Nanobody variants against a ketosteroid isomerase-like protein

Target, a ketosteroid isomerase-like protein from Pseudomonadota: MTTLTMDVLNKIIDAFNAHDVDTLVDSFAEDGEFLLAAGPDIWGTRLKGKAAIREALTKRFATTPDIQWTEGKNWIIGDKALSEWRVTATQPNGDKLDLRGCDLWEFRGDKIVKKDTYYKQIVK

Starting nanobody, numbered sequentially along the chain: QVQLVESGGGLVQAGGSLRLSCAASGFDLEDYSAAWFRRAPGKEREFVAAIMRSGALTYYADSVKGRFTISRDHAKNTVSLQMNSLRPEDTAVYYCAALLIAAGGNAEGERYDYWGQGTRVTVSA

All structures and effects on binding described here are computed, not measured.

1. What does p.Met52Arg/p.Ile101Leu do to the starting nanobody? Its Met52, in CDR2, rests against the target's helical Asp14, Asn17 and Ala18, and its Ile101, in CDR3, against target Gln68. Prediction: The variant is predicted to bind worse, so the start remains the current lead. No reliable binding arrangement emerges. Arginine may be too long and polar here, or leucine may fit Gln68 less well.

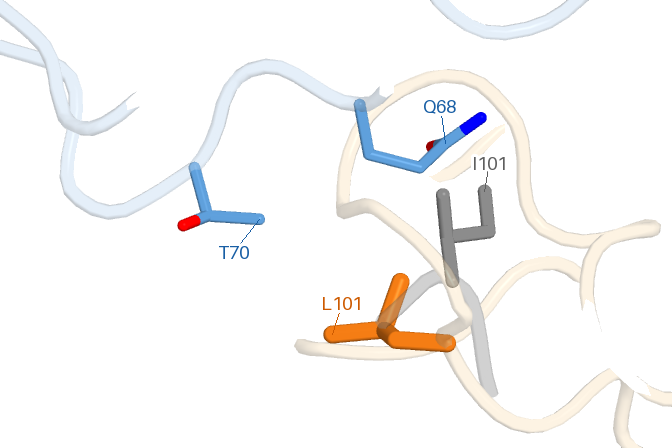
Mutation p.Ile101Leu laid onto the earlier pose, with the old side chain gray, the new one orange, and target Gln68 and Thr70 blue. Here and below, any dashes link polar atoms that lie close in one sampled model; the text goes by what most predictions agree on, which may be fewer bonds.

2. How does p.Ala56Trp/p.Ala103Tyr fare? Ala56 in CDR2 sits against target Asn10 and Lys11, while Ala103 in CDR3 grazes target Asp66 and Thr88. Prediction: Worse binding is expected. The variant has no dependable placement, and one or both sites may lack room for an aromatic ring.

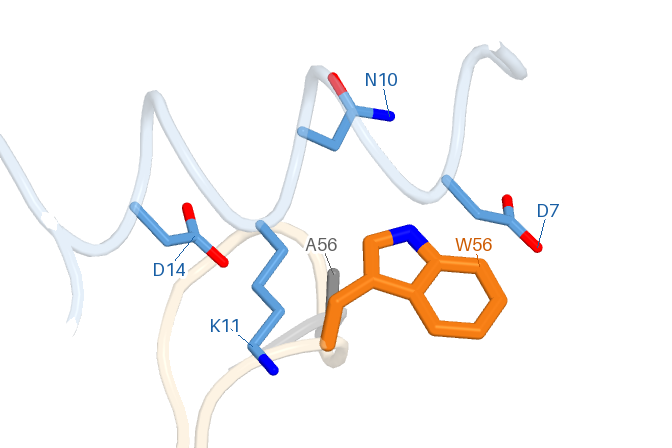
Mutation p.Ala56Trp with target Asp7, Asn10, Lys11 and Asp14.

3. What follows from p.Met52Leu/p.Gly105Lys? Binder Met52 meets target Asp14, Asn17 and Ala18, whereas Gly105 in CDR3 has no consistent partner. Prediction: This pair is predicted to bind worse, and its contacts are uncertain. Branched leucine may follow the helix less well than flexible methionine, or losing glycine may strain CDR3.

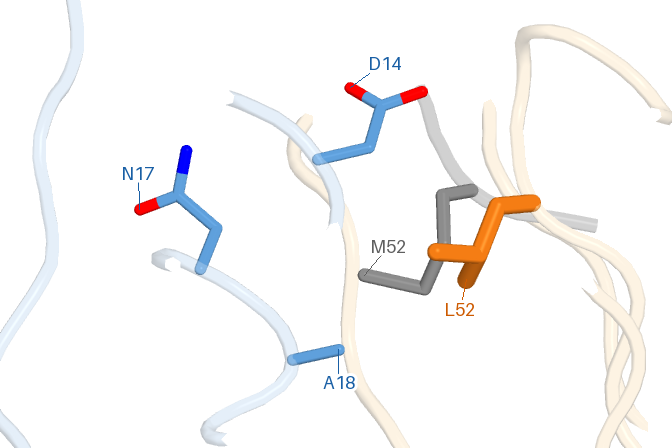
Mutation p.Met52Leu with target Asp14, Asn17 and Ala18.

4. What is the effect of p.Ala56Lys/p.Leu57Tyr in CDR2? Ala56 touches target Asn10 and Lys11. Leu57 lies against target Asp14 and Ala15, and its backbone hydrogen-bonds to Asp14. Prediction: Modelled binding is worse, with no trustworthy pose. The new lysine might be repelled by target Lys11, and tyrosine might crowd the helix.

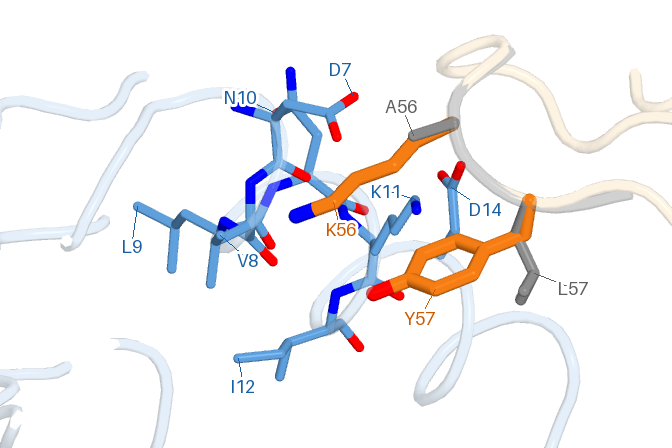
Mutations p.Ala56Lys/p.Leu57Tyr laid onto the earlier pose, near target Asp7, Asn10, Lys11 and Asp14.

5. What happens with p.Leu100Tyr/p.Ala102Pro? Neither of the original CDR3 residues keeps in contact with the target. Prediction: The variant is predicted to bind better and becomes the current lead. Tyr100 brushes target Gln68 and Pro102 settles against target Ala18, while binder Met52 loses its contact with target Asn17. Proline may both stiffen the loop and offer a nonpolar surface to alanine, though the two mutations' contributions cannot be separated.

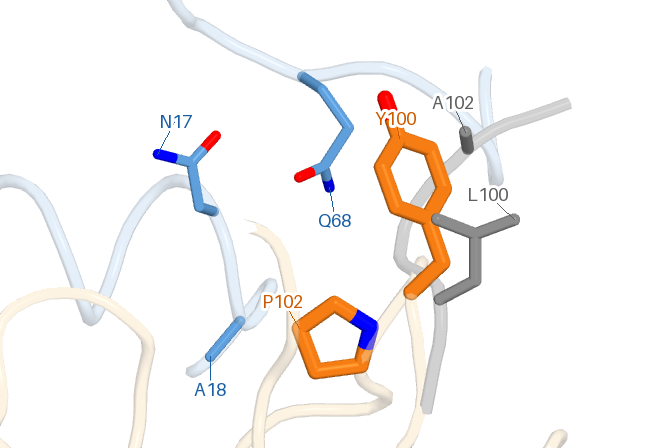
Mutations p.Leu100Tyr/p.Ala102Pro with target Asn17, Ala18 and Gln68, the old binder laid onto the new pose.

6. How does p.Arg53Lys/p.Ala103Asn compare? In the current lead, Arg53 of CDR2 hydrogen-bonds to target Gln68, and Ala103 has no lasting contact. Prediction: It is expected to bind worse. Lys53 only skims target Asp14, Asn17, Gln68 and Thr70, and Asn103 finds no regular partner. The shorter lysine probably cannot reproduce the hydrogen bond made by arginine's guanidinium group.

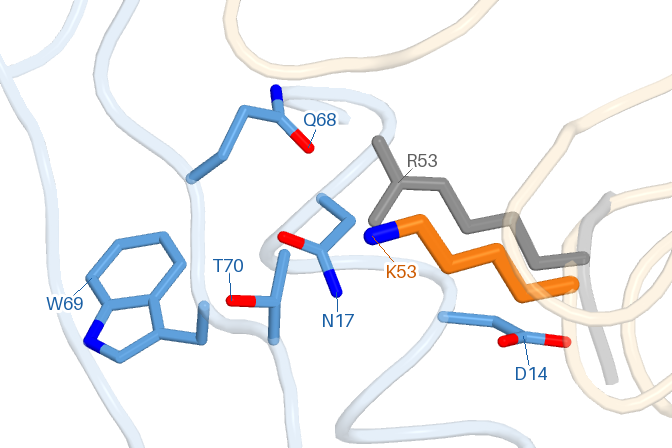
Mutation p.Arg53Lys with target Asp14, Asn17, Gln68, Trp69 and Thr70.

7. What does p.Leu57Phe/p.Gly105Ala change? Binder Leu57 covers target Lys11, Asp14 and Ala15, with a backbone hydrogen bond to Asp14. Binder Gly105 lightly meets target Ala18 and Asp20. Prediction: Computed binding is far worse, and the nanobody cannot be placed reliably. A rigid ring may fit the helix poorly, or the added methyl group may distort CDR3.

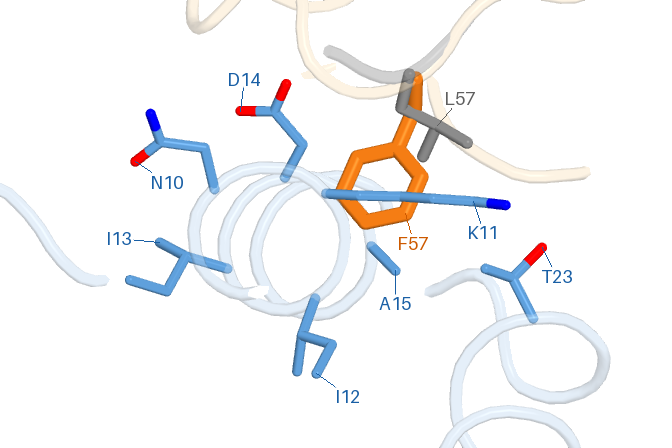
Mutation p.Leu57Phe laid onto the earlier pose, near target Lys11, Asp14 and Ala15.

8. What about p.Ser54Asn/p.Leu57Tyr? Ser54 in CDR2 touches target Asn10 and hydrogen-bonds to Asp14 through both backbone and side chain. Binder Leu57 again lies over target Lys11, Asp14 and Ala15. Prediction: The variant is predicted to bind far worse, leaving its contacts unresolved. Asparagine may disturb the close bonding around Asp14, and repeated losses with rings at position 57 suggest a poor fit there.

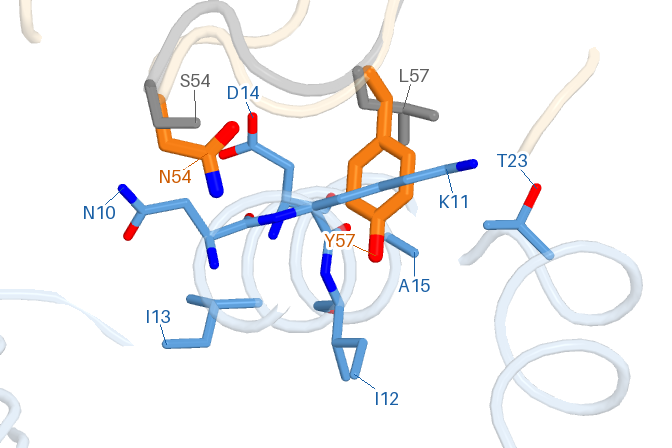
Mutations p.Ser54Asn/p.Leu57Tyr laid onto the earlier pose, near target Asn10, Lys11, Asp14 and Ala15.

9. How does the current lead respond to p.Asn106Tyr/p.Gly109Pro? Both positions lie in CDR3, without sustained target contact. Prediction: Far better binding is predicted, and both mutations are carried forward. Neither new residue engages the target consistently, but binder Ala103 gains a hydrogen bond to target Asn17, backbone to backbone. The benefit may be indirect, with proline, tyrosine or both holding the loop in a suitable shape.

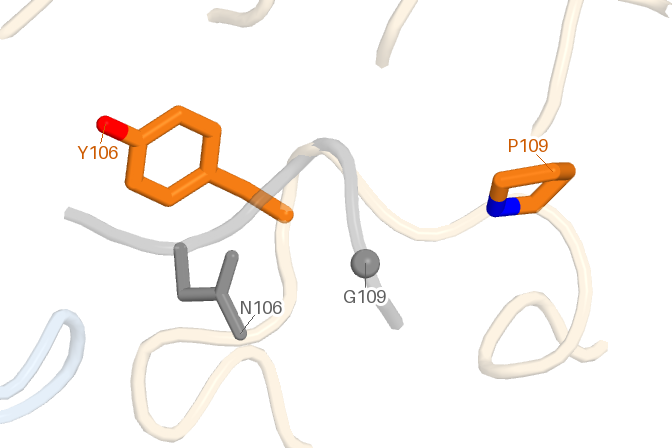
Mutations p.Asn106Tyr/p.Gly109Pro, with the old binder laid onto the new pose and no target residue close enough to draw.

10. What comes of p.Pro102Ala/p.Ala103Asn? Binder Pro102 now leans on target Asn17, whose backbone bonds to that of binder Ala103. Prediction: This variant is expected to bind worse. Ala102 only grazes target Asn17, Ala18 and Gln68. Asn103 contacts target His19 and hydrogen-bonds to the backbone of Pro65, while binder Tyr59 loses its contact with target Ala18. The new interactions apparently do not repay the lost packing and backbone bond.

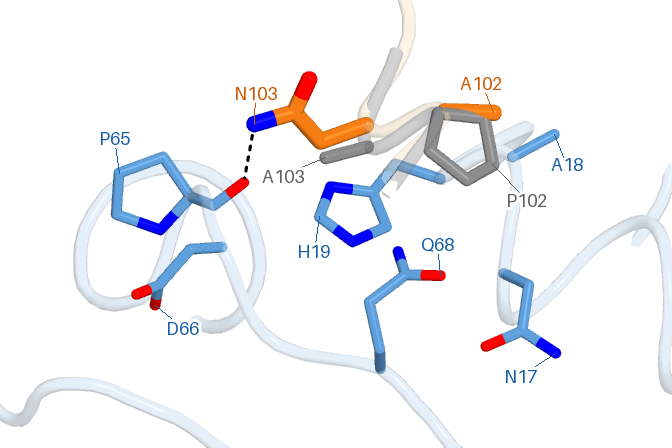
Mutations p.Pro102Ala/p.Ala103Asn with target Asn17, Ala18, His19, Pro65 and Gln68.

11. Where does p.Tyr59Thr/p.Ala103Gln rank? Tyr59 in CDR2 rests on target Ala18 and Asp20 and hydrogen-bonds to the latter. Binder Ala103 makes the backbone bond with target Asn17. Prediction: It is predicted to bind far worse, with no settled pose. Threonine is probably too short to reach Asp20, and glutamine may displace CDR3.

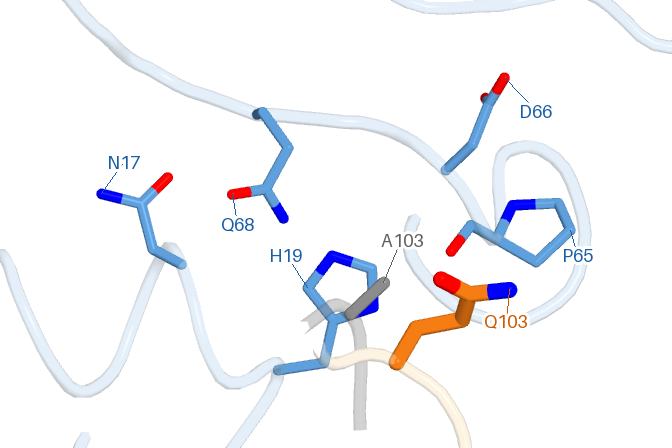
Mutation p.Ala103Gln with target Asn17, His19, Pro65, Asp66 and Gln68.

12. What does p.Gly55Phe/p.Leu57Gln do in CDR2? Gly55 just reaches target Asp14, and Leu57 sits against target Lys11, Asp14 and Ala15. Prediction: Modelled binding becomes far worse, and no new contacts can be trusted. Phenylalanine may deform the turn, while polar glutamine gives up leucine's hydrophobic surface.

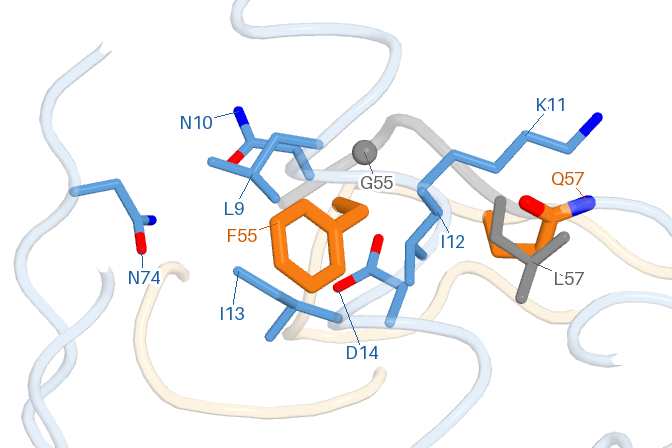
Mutations p.Gly55Phe/p.Leu57Gln laid onto the earlier pose, near target Asn10, Lys11 and Asp14.

13. How does p.Arg53Tyr/p.Gly55Tyr perform? In the current lead, Arg53 hydrogen-bonds to the backbone of target Trp69, and Gly55 brushes target Asp14. Prediction: The pair is expected to bind far worse, and its placement is uncertain. Tyrosine may be unable to mimic arginine's flexible reach to the strand, or a ring at position 55 may disrupt the turn.

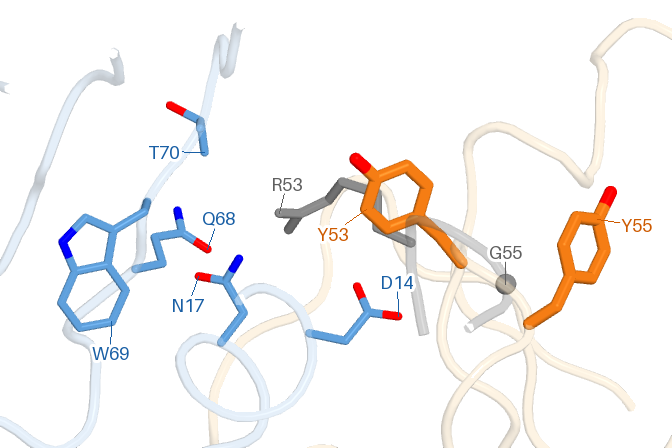
Mutations p.Arg53Tyr/p.Gly55Tyr with target Asp14, Asn17, Gln68, Trp69 and Thr70.

14. What results from p.Asp28Thr/p.Glu30Gly? Neither acidic CDR1 residue has a regular partner on the target. Prediction: The variant is predicted to bind better and takes over as the current lead. Thr28 and Gly30 also lack such partners, so contacts do not explain the gain. Removing two negative charges might ease repulsion from the aspartates around the target site.

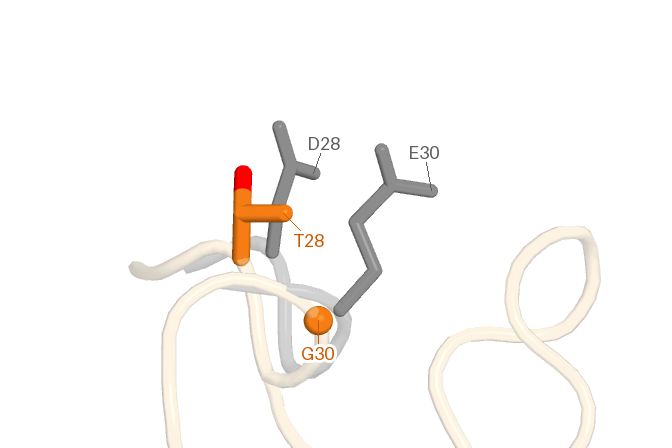
Mutations p.Asp28Thr/p.Glu30Gly, with no target residue near enough to draw.

15. What is the effect of p.Gly55Asn/p.Tyr100Asn? Binder Gly55 lightly touches target Asp14, and binder Tyr100 skims target Gln68 and Thr70. Prediction: Far worse binding is predicted, without a reliable pose, and the current lead stands. Such faint contacts hardly explain the loss. Glycine's backbone freedom or tyrosine's bulk may instead support the shape of its loop.

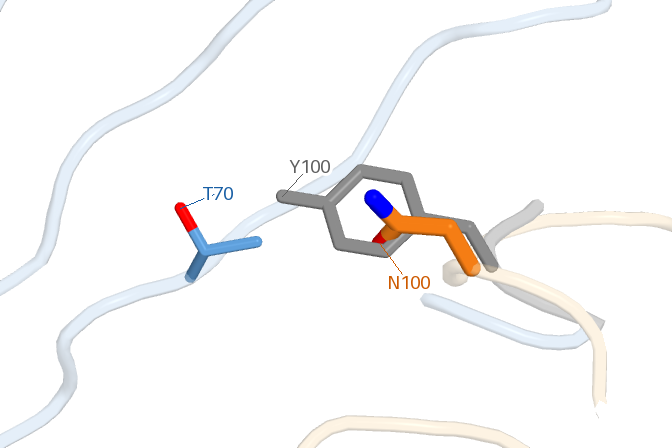
Mutation p.Tyr100Asn laid onto the earlier pose, with target Thr70.

The best design overall is variant 14, which carries p.Asp28Thr/p.Glu30Gly/p.Leu100Tyr/p.Ala102Pro/p.Asn106Tyr/p.Gly109Pro. It is predicted to bind far better than the start, through a confidently modelled interface.

Final sequence: QVQLVESGGGLVQAGGSLRLSCAASGFTLGDYSAAWFRRAPGKEREFVAAIMRSGALTYYADSVKGRFTISRDHAKNTVSLQMNSLRPEDTAVYYCAALYIPAGGYAEPERYDYWGQGTRVTVSA

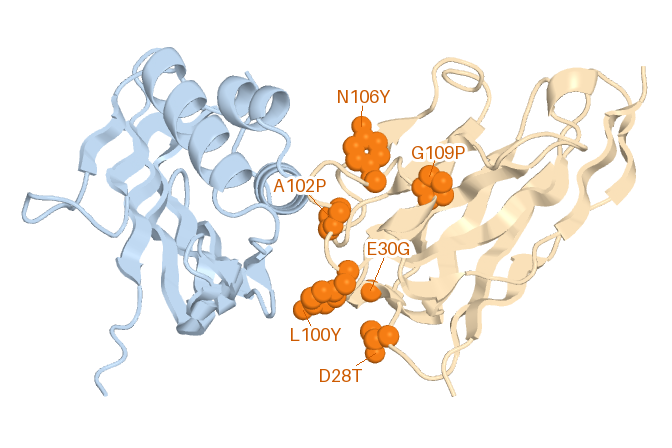
The whole final complex, with the target pale blue, the binder pale orange, and side chains that differ from the start as orange spheres.

Against this target, the predictions favor a compact CDR2 fitted around the helical Asp14. Binder Ser54 hydrogen-bonds to that aspartate through its hydroxyl and backbone, and Ala56 through its backbone, while both lie close against target Asn10. Met52 and Leu57 supply nonaromatic, hydrophobic packing along the helix. Two longer binder side chains extend the site: Arg53 bonds to target Gln68, and Tyr59 both rests on and bonds to target Asp20.

In CDR3, the predictions favor Ile101 against target Gln68 and small residues at 103 and 104, whose backbones bond to those of target Asn17 and Ala18. Ala103 also meets target His19. The binder pairs Tyr100 with Pro102 and Tyr106 with Pro109 may help mainly by shaping this loop, and a less acidic CDR1 is also preferred.

The predictions argue against enlarging binder positions 54 to 56, 103 or 105, putting aromatic or polar residues at 57, and replacing Met52, Arg53 or Tyr59. Because every mutation comes paired with another, these cautions are firmest where losses recur, as at Gly55, Leu57 and Ala103.